Editing a minibinder against an Fe-S metabolism associated domain-containing protein

Our target is an Fe-S metabolism associated domain-containing protein.

Target sequence: MGGMTDQPAPMPVLADLQEEYEFLDADDRYRLLIDLGRGLEDMPDALKTDTTLVRGCSAAVWVYPTVLDDGRLHFLADSNAAITKGIIALVLLTVQDRAPAEIGATDIEGALAPFDLKNQLSSNRTQGIPNMIALIRETAARYA

Starting binder, our first reference: RRFKLSEYFDRVKDFFRARKAGNGGADENEIREDALDFLAAFDDFDDIDFDELDAAIADFFNNQ

Predicted starting complex, target first:
């Protein structure tokens, strides 16, 4: 039986995930993305609003920044599509729980490149990624 | 526990009936991805049998 807790698994280290993903076939990459999305921290329904909705995504995507006690940003995010939740989880691995200045200095696109998402996924799944990244960067600039 | 596509056939059938190539057309990955997203929303969908999924997609489109 699965674990003694029902809470989402801790976020994996991006480098370890990249190493695993690189050697998976296309079908196992879908499995990994769906599994990754199931590990997303729950986002309260009250936070899923027109204000938190990310424009330009085929599926619904919501992103909400919170600020930790030490000033690092912690994003809550969700989607109504399982594969898109996996994409969100992957994007958040590049920026989660980091200071706004660190997020602003992060090459998010470069960190995602090894996952080869445009070749793995249909354009419906990837066309919203630039808008998600832009929102995260705008948020970080606001809190910097 | 393994997801069995046959247990949800009526729901999957309704999904594919509503699904059609859009005005811009859908590629093979988009159709498969839409089915995966639909199936993954069920609480007991735990593992993916891609051979079964692909056979179910092919069967539906051959018999529509």
């Amino acid at each position: 039986m699965g674990g003694m807790t029902d809470q989402p698994a801790p976020m994996p280290v991006l480098a370890d995930l990249q190493e695993e993903y690189e050697f998976l076939d296309a079908d196992d990459r879908y499995r990994l993305l769906i599994d990754l999305g199931r590990g997303l921290e729950d986002m309260p329904d009250a936070l899923k609003t027109d204000t938190t909705l990310v424009r330009g995504c085929s599926a619904a995507v919501w992103v909400y920044p919170t600020v930790l006690d030490d000033g690092r940003l912690h994003f809550l995010a969700d989607s109504n599509a399982a594969i898109t939740k996996g994409i969100i989880a992957l994007v958040l691995l590049t920026v989660q729980d980091r200071a706004p200045a660190e997020i602003g200095a992060t090459d998010i696109e470069g960190a995602l490149a090894p996952f080869d998402l445009k070749n793995q996924l249909s354009s419906n799944r990837t066309q919203g990624i630039p808008n998600m990244i832009a929102l995260i960067r705008e948020t970080a600039a606001r809190y910097a | 526990r393994r997801f069995k596509l046959s247990e949800y056939f009526d729901r999957v059938k309704d999904f594919f009936r509503a699904r059609k190539a859009g005005n811009g057309g859908a590629d093979e990955n988009e159709i498969r991805e839409d089915a995966l997203d639909f199936l993954a929303a069920f609480d007991d969908f735990d593992d993916i049998d891609f051979d079964e999924l692909d056979a179910a997609i092919a069967d539906f489109f051959n018999n529509q």

Every structure and binding outcome here is a computed prediction, with no experiment behind it.

1. After p.Asn29Lys, predicted affinity for the target is higher. In the binder's second helix, Asn29 only grazes target Tyr30, Gln120 and Ser122. Lysine lies against target Gln120, Leu121 and Ser122 and hydrogen-bonds to the backbone of Asn119, so its longer reach is the likely benefit. Binder Glu33 also gains a salt bridge to target Arg125. This candidate becomes the reference.

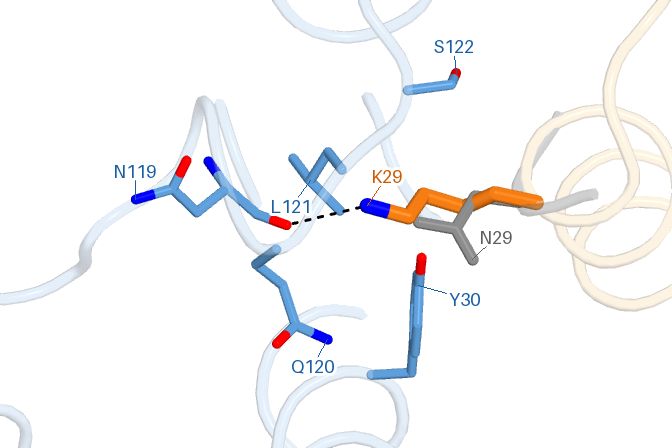
Here is p.Asn29Lys beside target Tyr30 and Asn119 to Ser122, with the old side chain gray, the new one orange and target residues blue. Here and below, any dashes link polar atoms that lie close in one sampled model; the text goes by what most predictions agree on, which may be fewer bonds.

2. The binder is changed by p.Glu30Arg/p.Arg32Gln/p.Glu33Lys. What follows for predicted binding is severe impairment, with no reliable placement on the target. In the reference, these second-helix residues engage target Asn124, Asp27 and Arg125, respectively. Turning both glutamates positive near that arginine plausibly causes repulsion, though we cannot separate the edits. The reference stays.

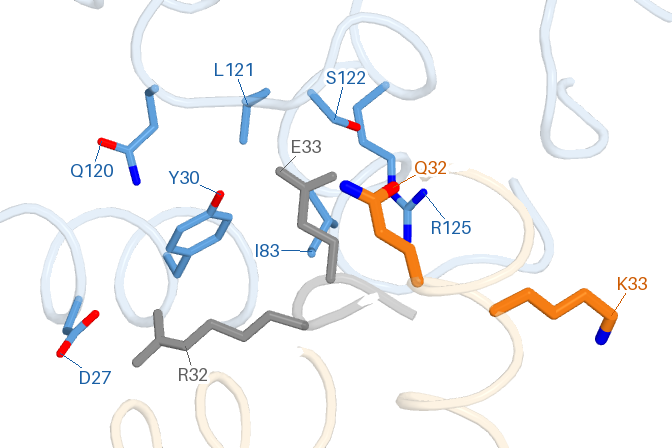
We see p.Arg32Gln and p.Glu33Lys overlaid on the earlier design's pose, near target Asp27, Tyr30 and Arg125.

3. Computationally, the binder carrying p.Leu36Arg/p.Asp47Lys/p.Ile48Glu/p.Phe50Arg binds very unfavorably compared with the reference, and its position is uncertain. Binder Leu36 normally rests on target Tyr30 and Ile83, while Asp47, Ile48 and Phe50 sit by target Arg31. Replacing greasy side chains with charged ones may spoil both patches. We keep none of these edits.

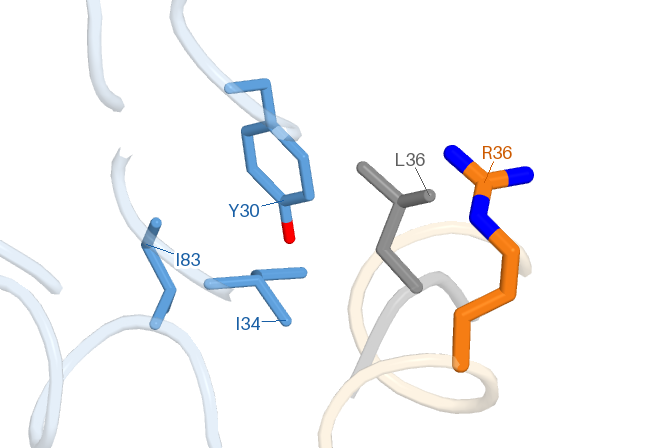
This view shows p.Leu36Arg with target Tyr30, Ile34 and Ile83.

4. With p.Ile48Val, affinity for the target will probably stay put. This binder loop residue hydrogen-bonds to target Arg31 through its backbone, which valine does equally well. Nearby, binder Phe45 settles on target Ile34, and binder Asp46 pairs with target Arg38 but also approaches the like-charged target Asp35. We retain isoleucine for now.

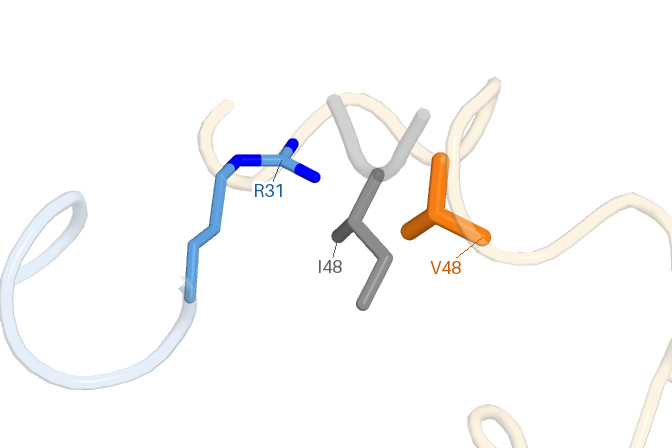
Here p.Ile48Val appears beside target Arg31.

5. By the model's reckoning, the p.Lys29Thr/p.Asp37Leu/p.Phe42Leu/p.Phe45Tyr variant is a much weaker binder than the reference, with no dependable docking arrangement. Binder Asp37, in the second helix, normally hydrogen-bonds to the backbone of target Ala82 and Ile83 and pairs with Arg125. Leucine's side chain can do neither, and threonine lacks the reach of Lys29. Those losses seem likelier causes than replacing the loop phenylalanines, which make little contact. We discard the set.

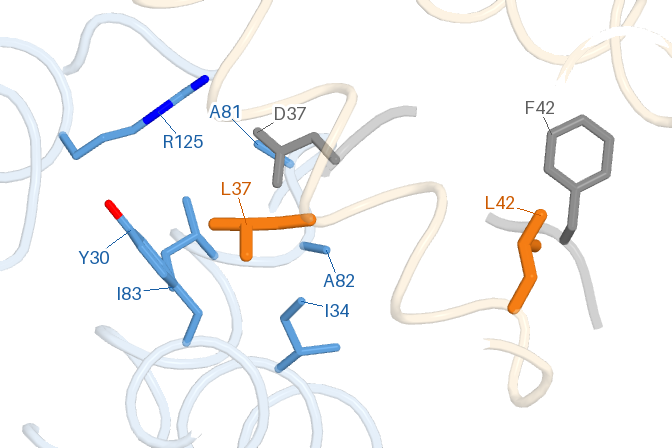
We see p.Asp37Leu and p.Phe42Leu with target Tyr30, Ile34, Ala81 to Ile83 and Arg125.

6. After p.Glu33Ala, predicted affinity is far lower, and the binder cannot be placed with confidence. Consider what binder Glu33 does from the second helix: it hydrogen-bonds to target Tyr30 and Ser122, lies against Ile83 and forms a salt bridge with Arg125. Alanine has neither the length nor the carboxylate. Since this edit comes alone, we can infer that the glutamate anchors the interface, and we keep it.

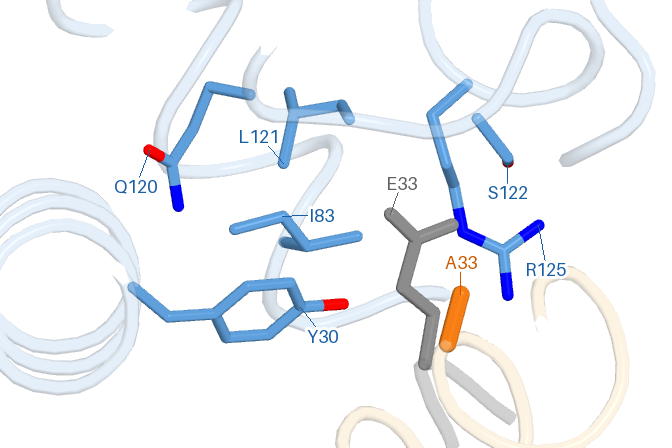
This is p.Glu33Ala among target Tyr30, Ile83, Ser122 and Arg125.

7. The binder is changed by p.Arg1Pro/p.Asp14Ala/p.Arg32Tyr/p.Leu36Ile. The predicted consequence is impaired binding. Binder Tyr32 trades arginine's salt bridge with target Asp27 for a hydrogen bond and leans on target Tyr30. Binder Ile36 keeps leucine's partners, and positions 1 and 14 make no lasting contact. Binder Lys29 slips off target Gln120, and binder Asp46 nears target Asp35, but no single edit can be blamed. The reference is unchanged.

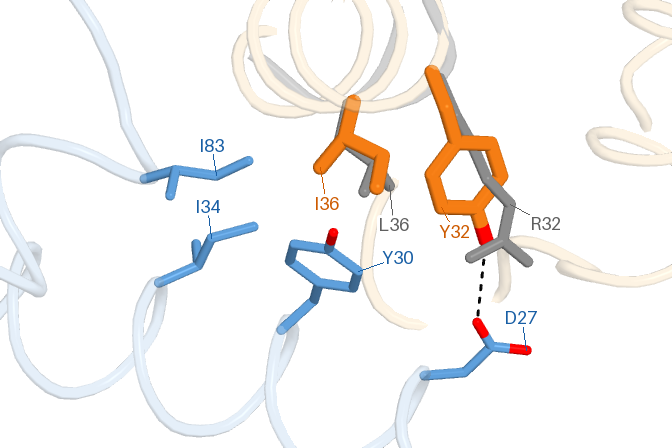
Here are p.Arg32Tyr and p.Leu36Ile with target Asp27, Tyr30, Ile34 and Ile83.

8. Computationally, the binder carrying p.Glu33His/p.Asp37Trp/p.Asp46Trp/p.Phe50Tyr compares very unfavorably with the reference, and no trustworthy complex emerges. Binder positions 33 and 37 both lose the carboxylates that pair with target Arg125, and bulky rings probably fit poorly in their place. That could mask any effect at binder positions 46 and 50, near target Arg38 and Arg31. Nothing carries forward.

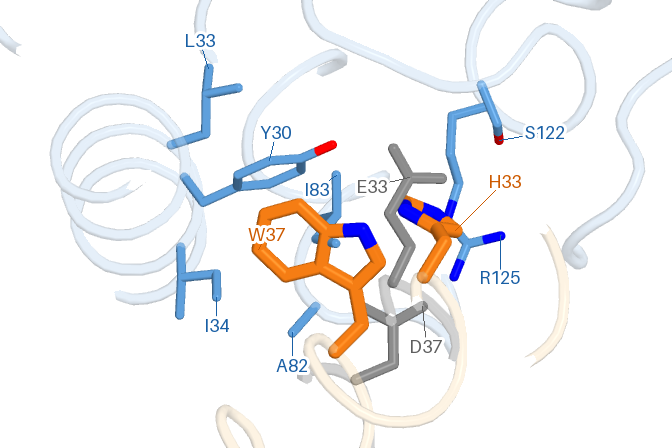
We see p.Glu33His and p.Asp37Trp superimposed on the earlier design's pose, near target Tyr30, Ile83 and Arg125.

9. With p.Glu33Val/p.Asp37Asn/p.Phe45Tyr, affinity will probably fall sharply, and the binding geometry is again unresolved. Asparagine keeps roughly the shape of binder Asp37 but drops the charge facing target Arg125. Valine removes the polar contacts of binder Glu33, which may be enough by itself, so we learn little about asparagine or the loop tyrosine. We stay with the reference.

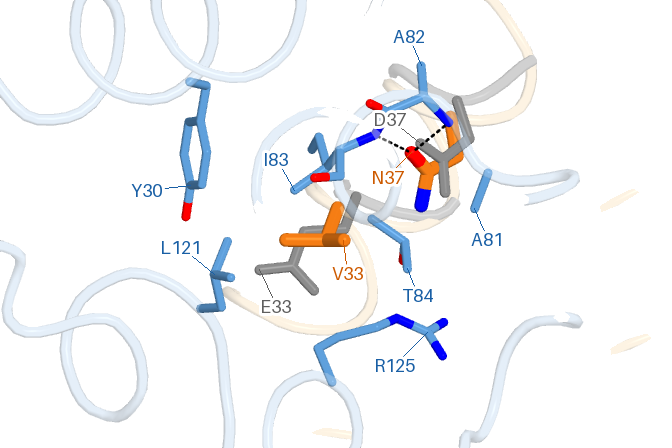
This view shows p.Glu33Val and p.Asp37Asn with target Tyr30, Ala81 to Thr84 and Arg125.

10. By the model's reckoning, the p.Arg32Met variant is a weaker binder than the reference. Methionine rests on target Tyr30 but gives up the salt bridge to target Asp27. Next door, binder Glu33 loses its hydrogen bond to Tyr30 and its backbone bond to target Arg125. I infer that position 32 benefits from a polar tip that can engage Asp27. Arginine stays.

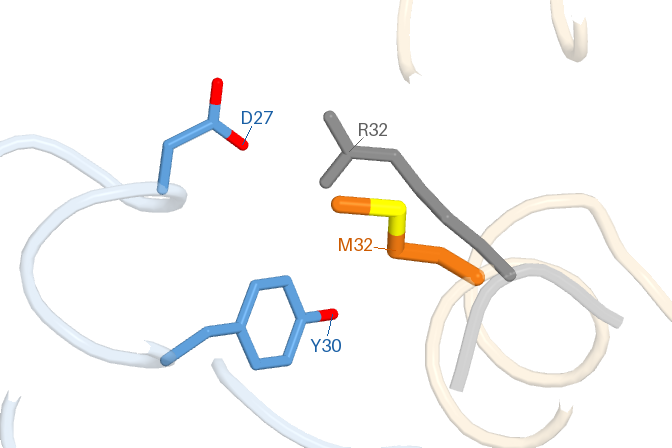
Here p.Arg32Met sits beside target Asp27 and Tyr30.

11. After p.Phe45Asn, predicted affinity is about the same. Binder Phe45 only brushes target Arg38 from the loop, whereas asparagine hydrogen-bonds to it. Notice that an added bond need not bring a gain, perhaps because water competes for such polar groups. We keep phenylalanine.

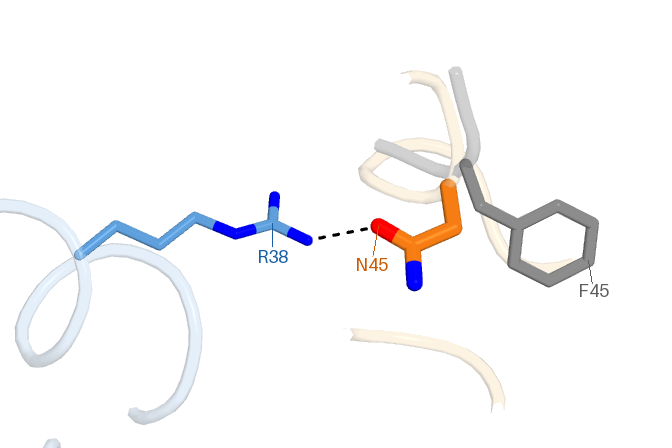
This is p.Phe45Asn next to target Arg38.

12. The binder is changed by p.Lys29Arg/p.Phe45Met/p.Phe50Gly. What follows, in the prediction, is weaker binding. Binder Arg29 hydrogen-bonds to the backbone of target Asn119 and Leu121 but no longer lies against Gln120, and Met45 makes only glancing contacts. Gly50 gives up the ring that covered target Asp27 and Arg31 and may loosen the binder's third helix. That is a plausible cause, though not an isolated one. The reference stands.

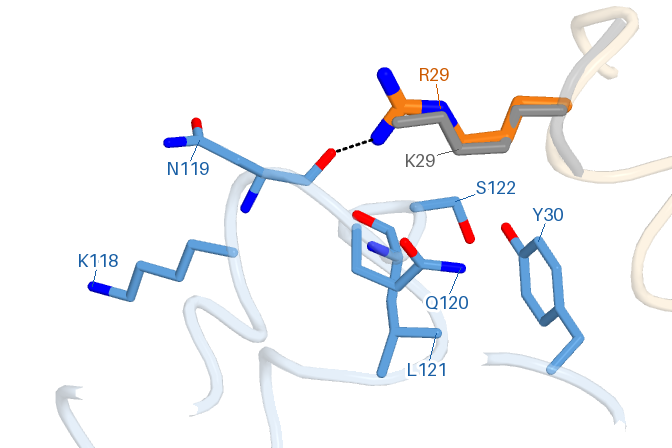
We see p.Lys29Arg with target Tyr30 and Lys118 to Ser122.

13. Computationally, the binder carrying p.Lys29Phe/p.Asp37Glu/p.Asp47Glu binds unfavorably compared with the reference. Binder Phe29 still touches target Leu121 and Ser122 but cannot bond to the Asn119 backbone. Binder Glu37 preserves aspartate's hydrogen bonds and salt bridge, although neighboring Leu36 lifts off target Ile83. In the loop, Glu47 loses a faint contact with target Arg31. Either the missing lysine or the longer acid at 37 could be responsible. We set these edits aside.

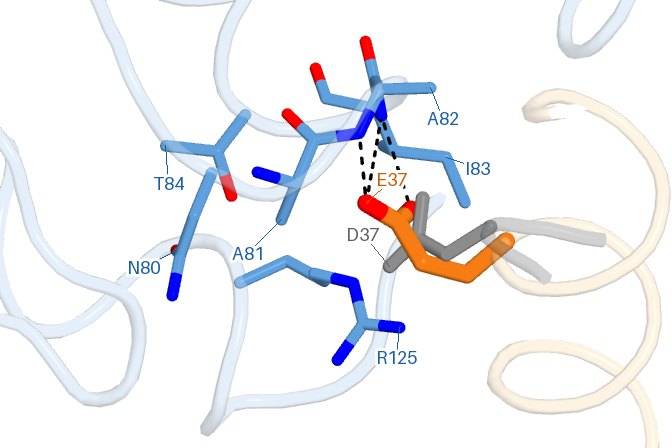
Here is p.Asp37Glu with target Asn80 to Thr84 and Arg125.

14. With p.Arg32Lys/p.Leu36Ile/p.Ile48Val/p.Asn62Ala, affinity will probably increase. Binder Lys32 maintains the salt bridge to target Asp27, and Ile36 adds target Ile34 to its contacts with Tyr30 and Ile83. Binder Val48, neutral on its own earlier, keeps its backbone bond, while Ala62 has no lasting target contact. Broader hydrophobic packing may outweigh the loss of the salt bridge between binder Glu33 and target Arg125, but the credit belongs to the set. This becomes the reference.

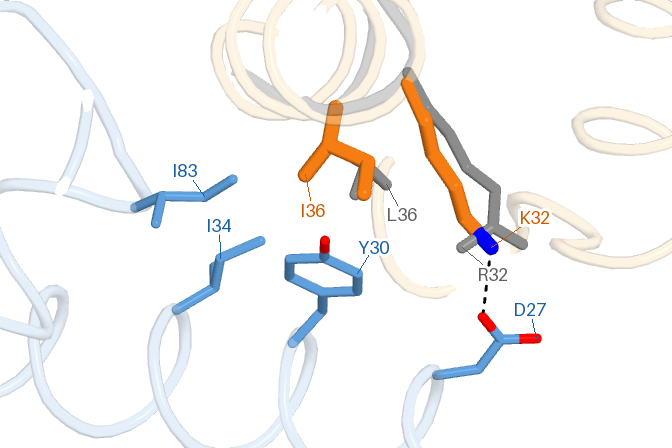
This view shows p.Arg32Lys and p.Leu36Ile with target Asp27, Tyr30, Ile34 and Ile83.

15. By the model's reckoning, the p.Gly24Pro variant is a stronger binder than the reference. Neither residue holds a contact with the target from this loop ahead of the second helix. Yet binder Glu33 recovers its salt bridge to target Arg125, and binder Lys29 exchanges packing on target Gln120 and Ser122 for a bond to the Gln120 backbone. Proline may stiffen the loop and so help position the helix. We adopt it.

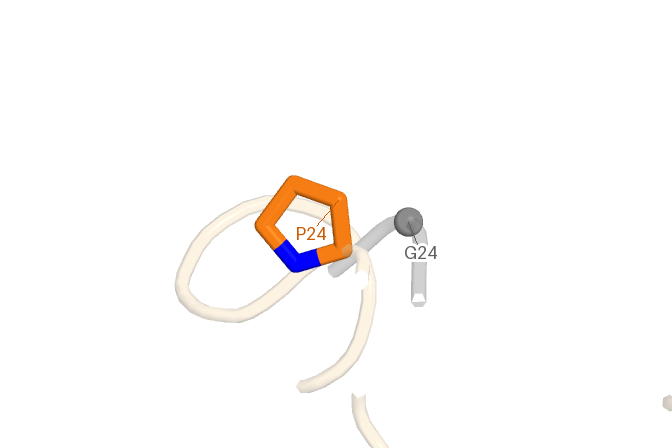
Here is p.Gly24Pro, with no target residue close enough to draw.

16. After p.Phe50Leu, predicted affinity is lower. From the binder's third helix, phenylalanine now spans target Asp27, Tyr30 and Arg31, while the smaller leucine misses Tyr30. The salt bridge from binder Glu33 to target Arg125 also disappears. In this setting, the ring's extra coverage seems useful, and the reference keeps it.

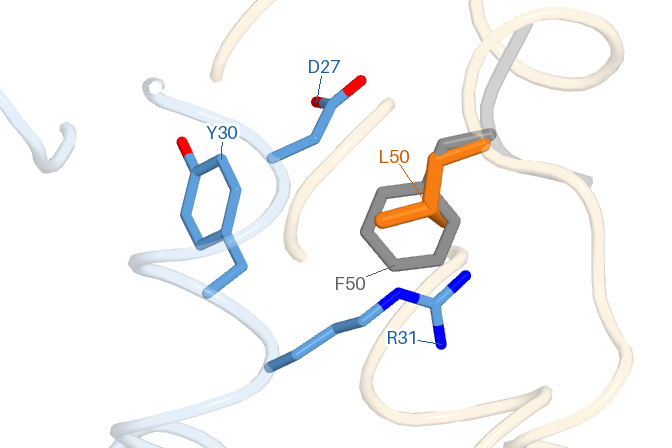
We see p.Phe50Leu against target Asp27, Tyr30 and Arg31.

17. The binder is changed by p.Lys13Glu/p.Arg19Lys/p.Phe50Leu. What follows for predicted binding is enhancement. Binder Leu50 again misses target Tyr30, and the first-helix positions 13 and 19 have no lasting target contact. Binder Lys29 regains its packing on target Gln120 and Ser122, and binder Glu30 settles against Ser122, while binder Asp46 loses its pairing with target Arg38. Since leucine alone was unfavorable, the first-helix edits evidently tip the balance, though the contacts do not tell us how. All three enter the reference.

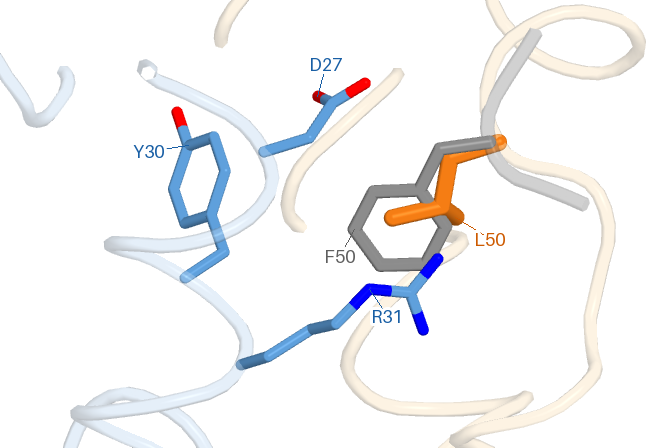
This candidate's p.Phe50Leu appears with target Asp27, Tyr30 and Arg31.

18. Computationally, the binder carrying p.Lys29Leu/p.Lys32Ala/p.Glu33Arg/p.Asp46Val binds far less favorably than the reference, with no credible pose. The binder loses the amines that engage target Asn119 and Asp27, and its anchoring glutamate becomes a positive charge facing target Arg125. Those changes probably overwhelm any relief from removing the loop's Asp46 near target Asp35. We keep the reference.

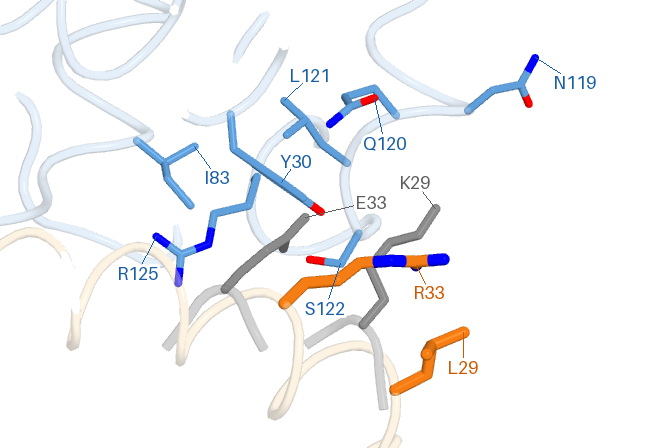
Here p.Lys29Leu and p.Glu33Arg are overlaid on the earlier design's pose, near target Tyr30, Asn119 to Ser122 and Arg125.

19. With p.Glu30Asp/p.Lys32Tyr/p.Asp46Pro/p.Ile57Val, affinity will probably rise. Binder Asp30 hydrogen-bonds to target Ser122, where glutamate reached Asn124. Binder Tyr32 replaces the salt bridge to target Asp27 with a hydrogen bond and still rests on target Tyr30, which binder Ile36 now leaves. Binder Pro46 keeps the backbone bond to target Arg31 while removing a negative charge near target Asp35, plausibly easing repulsion. Binder Val57 makes no steady contact. Tyrosine also appeared in the less favorable candidate 7, so we credit the combination, which becomes the reference.

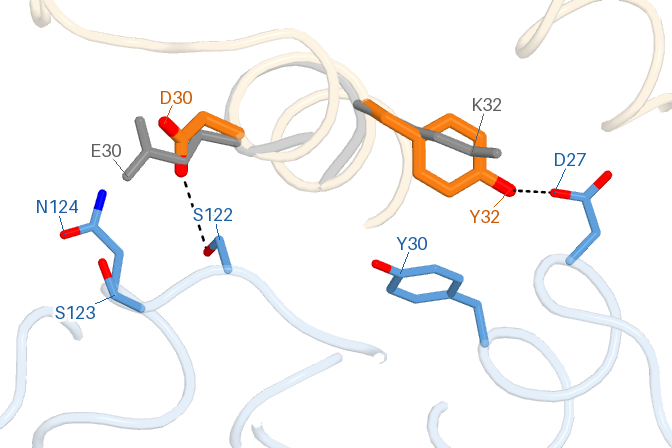
We see p.Glu30Asp and p.Lys32Tyr with target Asp27, Tyr30 and Ser122 to Asn124.

That candidate is our best overall, with a confidently modelled interface and predicted binding far better than at the start.

Final binder: RRFKLSEYFDRVEDFFRAKKAGNPGADEKDIYEDAIDFLAAFDDFPDVDLDELDAAVADFFANQ

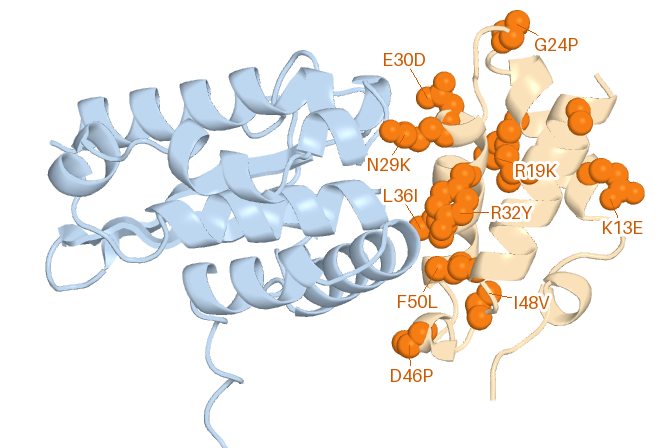
The whole final complex shows the target in pale blue, the binder in pale orange and side chains that differ from the start as orange spheres.

So what does this target want? Above all, the predictions favor acids on the binder's second helix, facing target Arg125. Binder Glu33 is the clearest case, since it also engages target Tyr30 and Ser122, and every candidate replacing it loses a reliable pose. Binder Asp34 and Asp37 share that arginine, with Asp37 also bonding to the backbone of target Ala82 and Ile83, though neither is tested alone.

Around those acids, the predictions favor lysine at binder position 29 to reach the target backbone at Asn119, and a hydrogen-bond donor at 32 for target Asp27. The favored designs have a branched hydrophobic residue at 36 against target Ile83, and a hydrophobic one at 50 against target Arg31, with the better size depending on the rest of the binder. The loop at binder positions 46 and 48 holds Arg31 through its backbone, which seems to leave some freedom in side chains. Away from the target, proline at binder position 24 is also favored.

The predictions argue against removing or reversing the charges facing target Arg125, and against a purely nonpolar side chain at binder position 32. More tentatively, they discourage charged residues at binder positions 36 and 50, glycine at 50, and an acid close to target Asp35.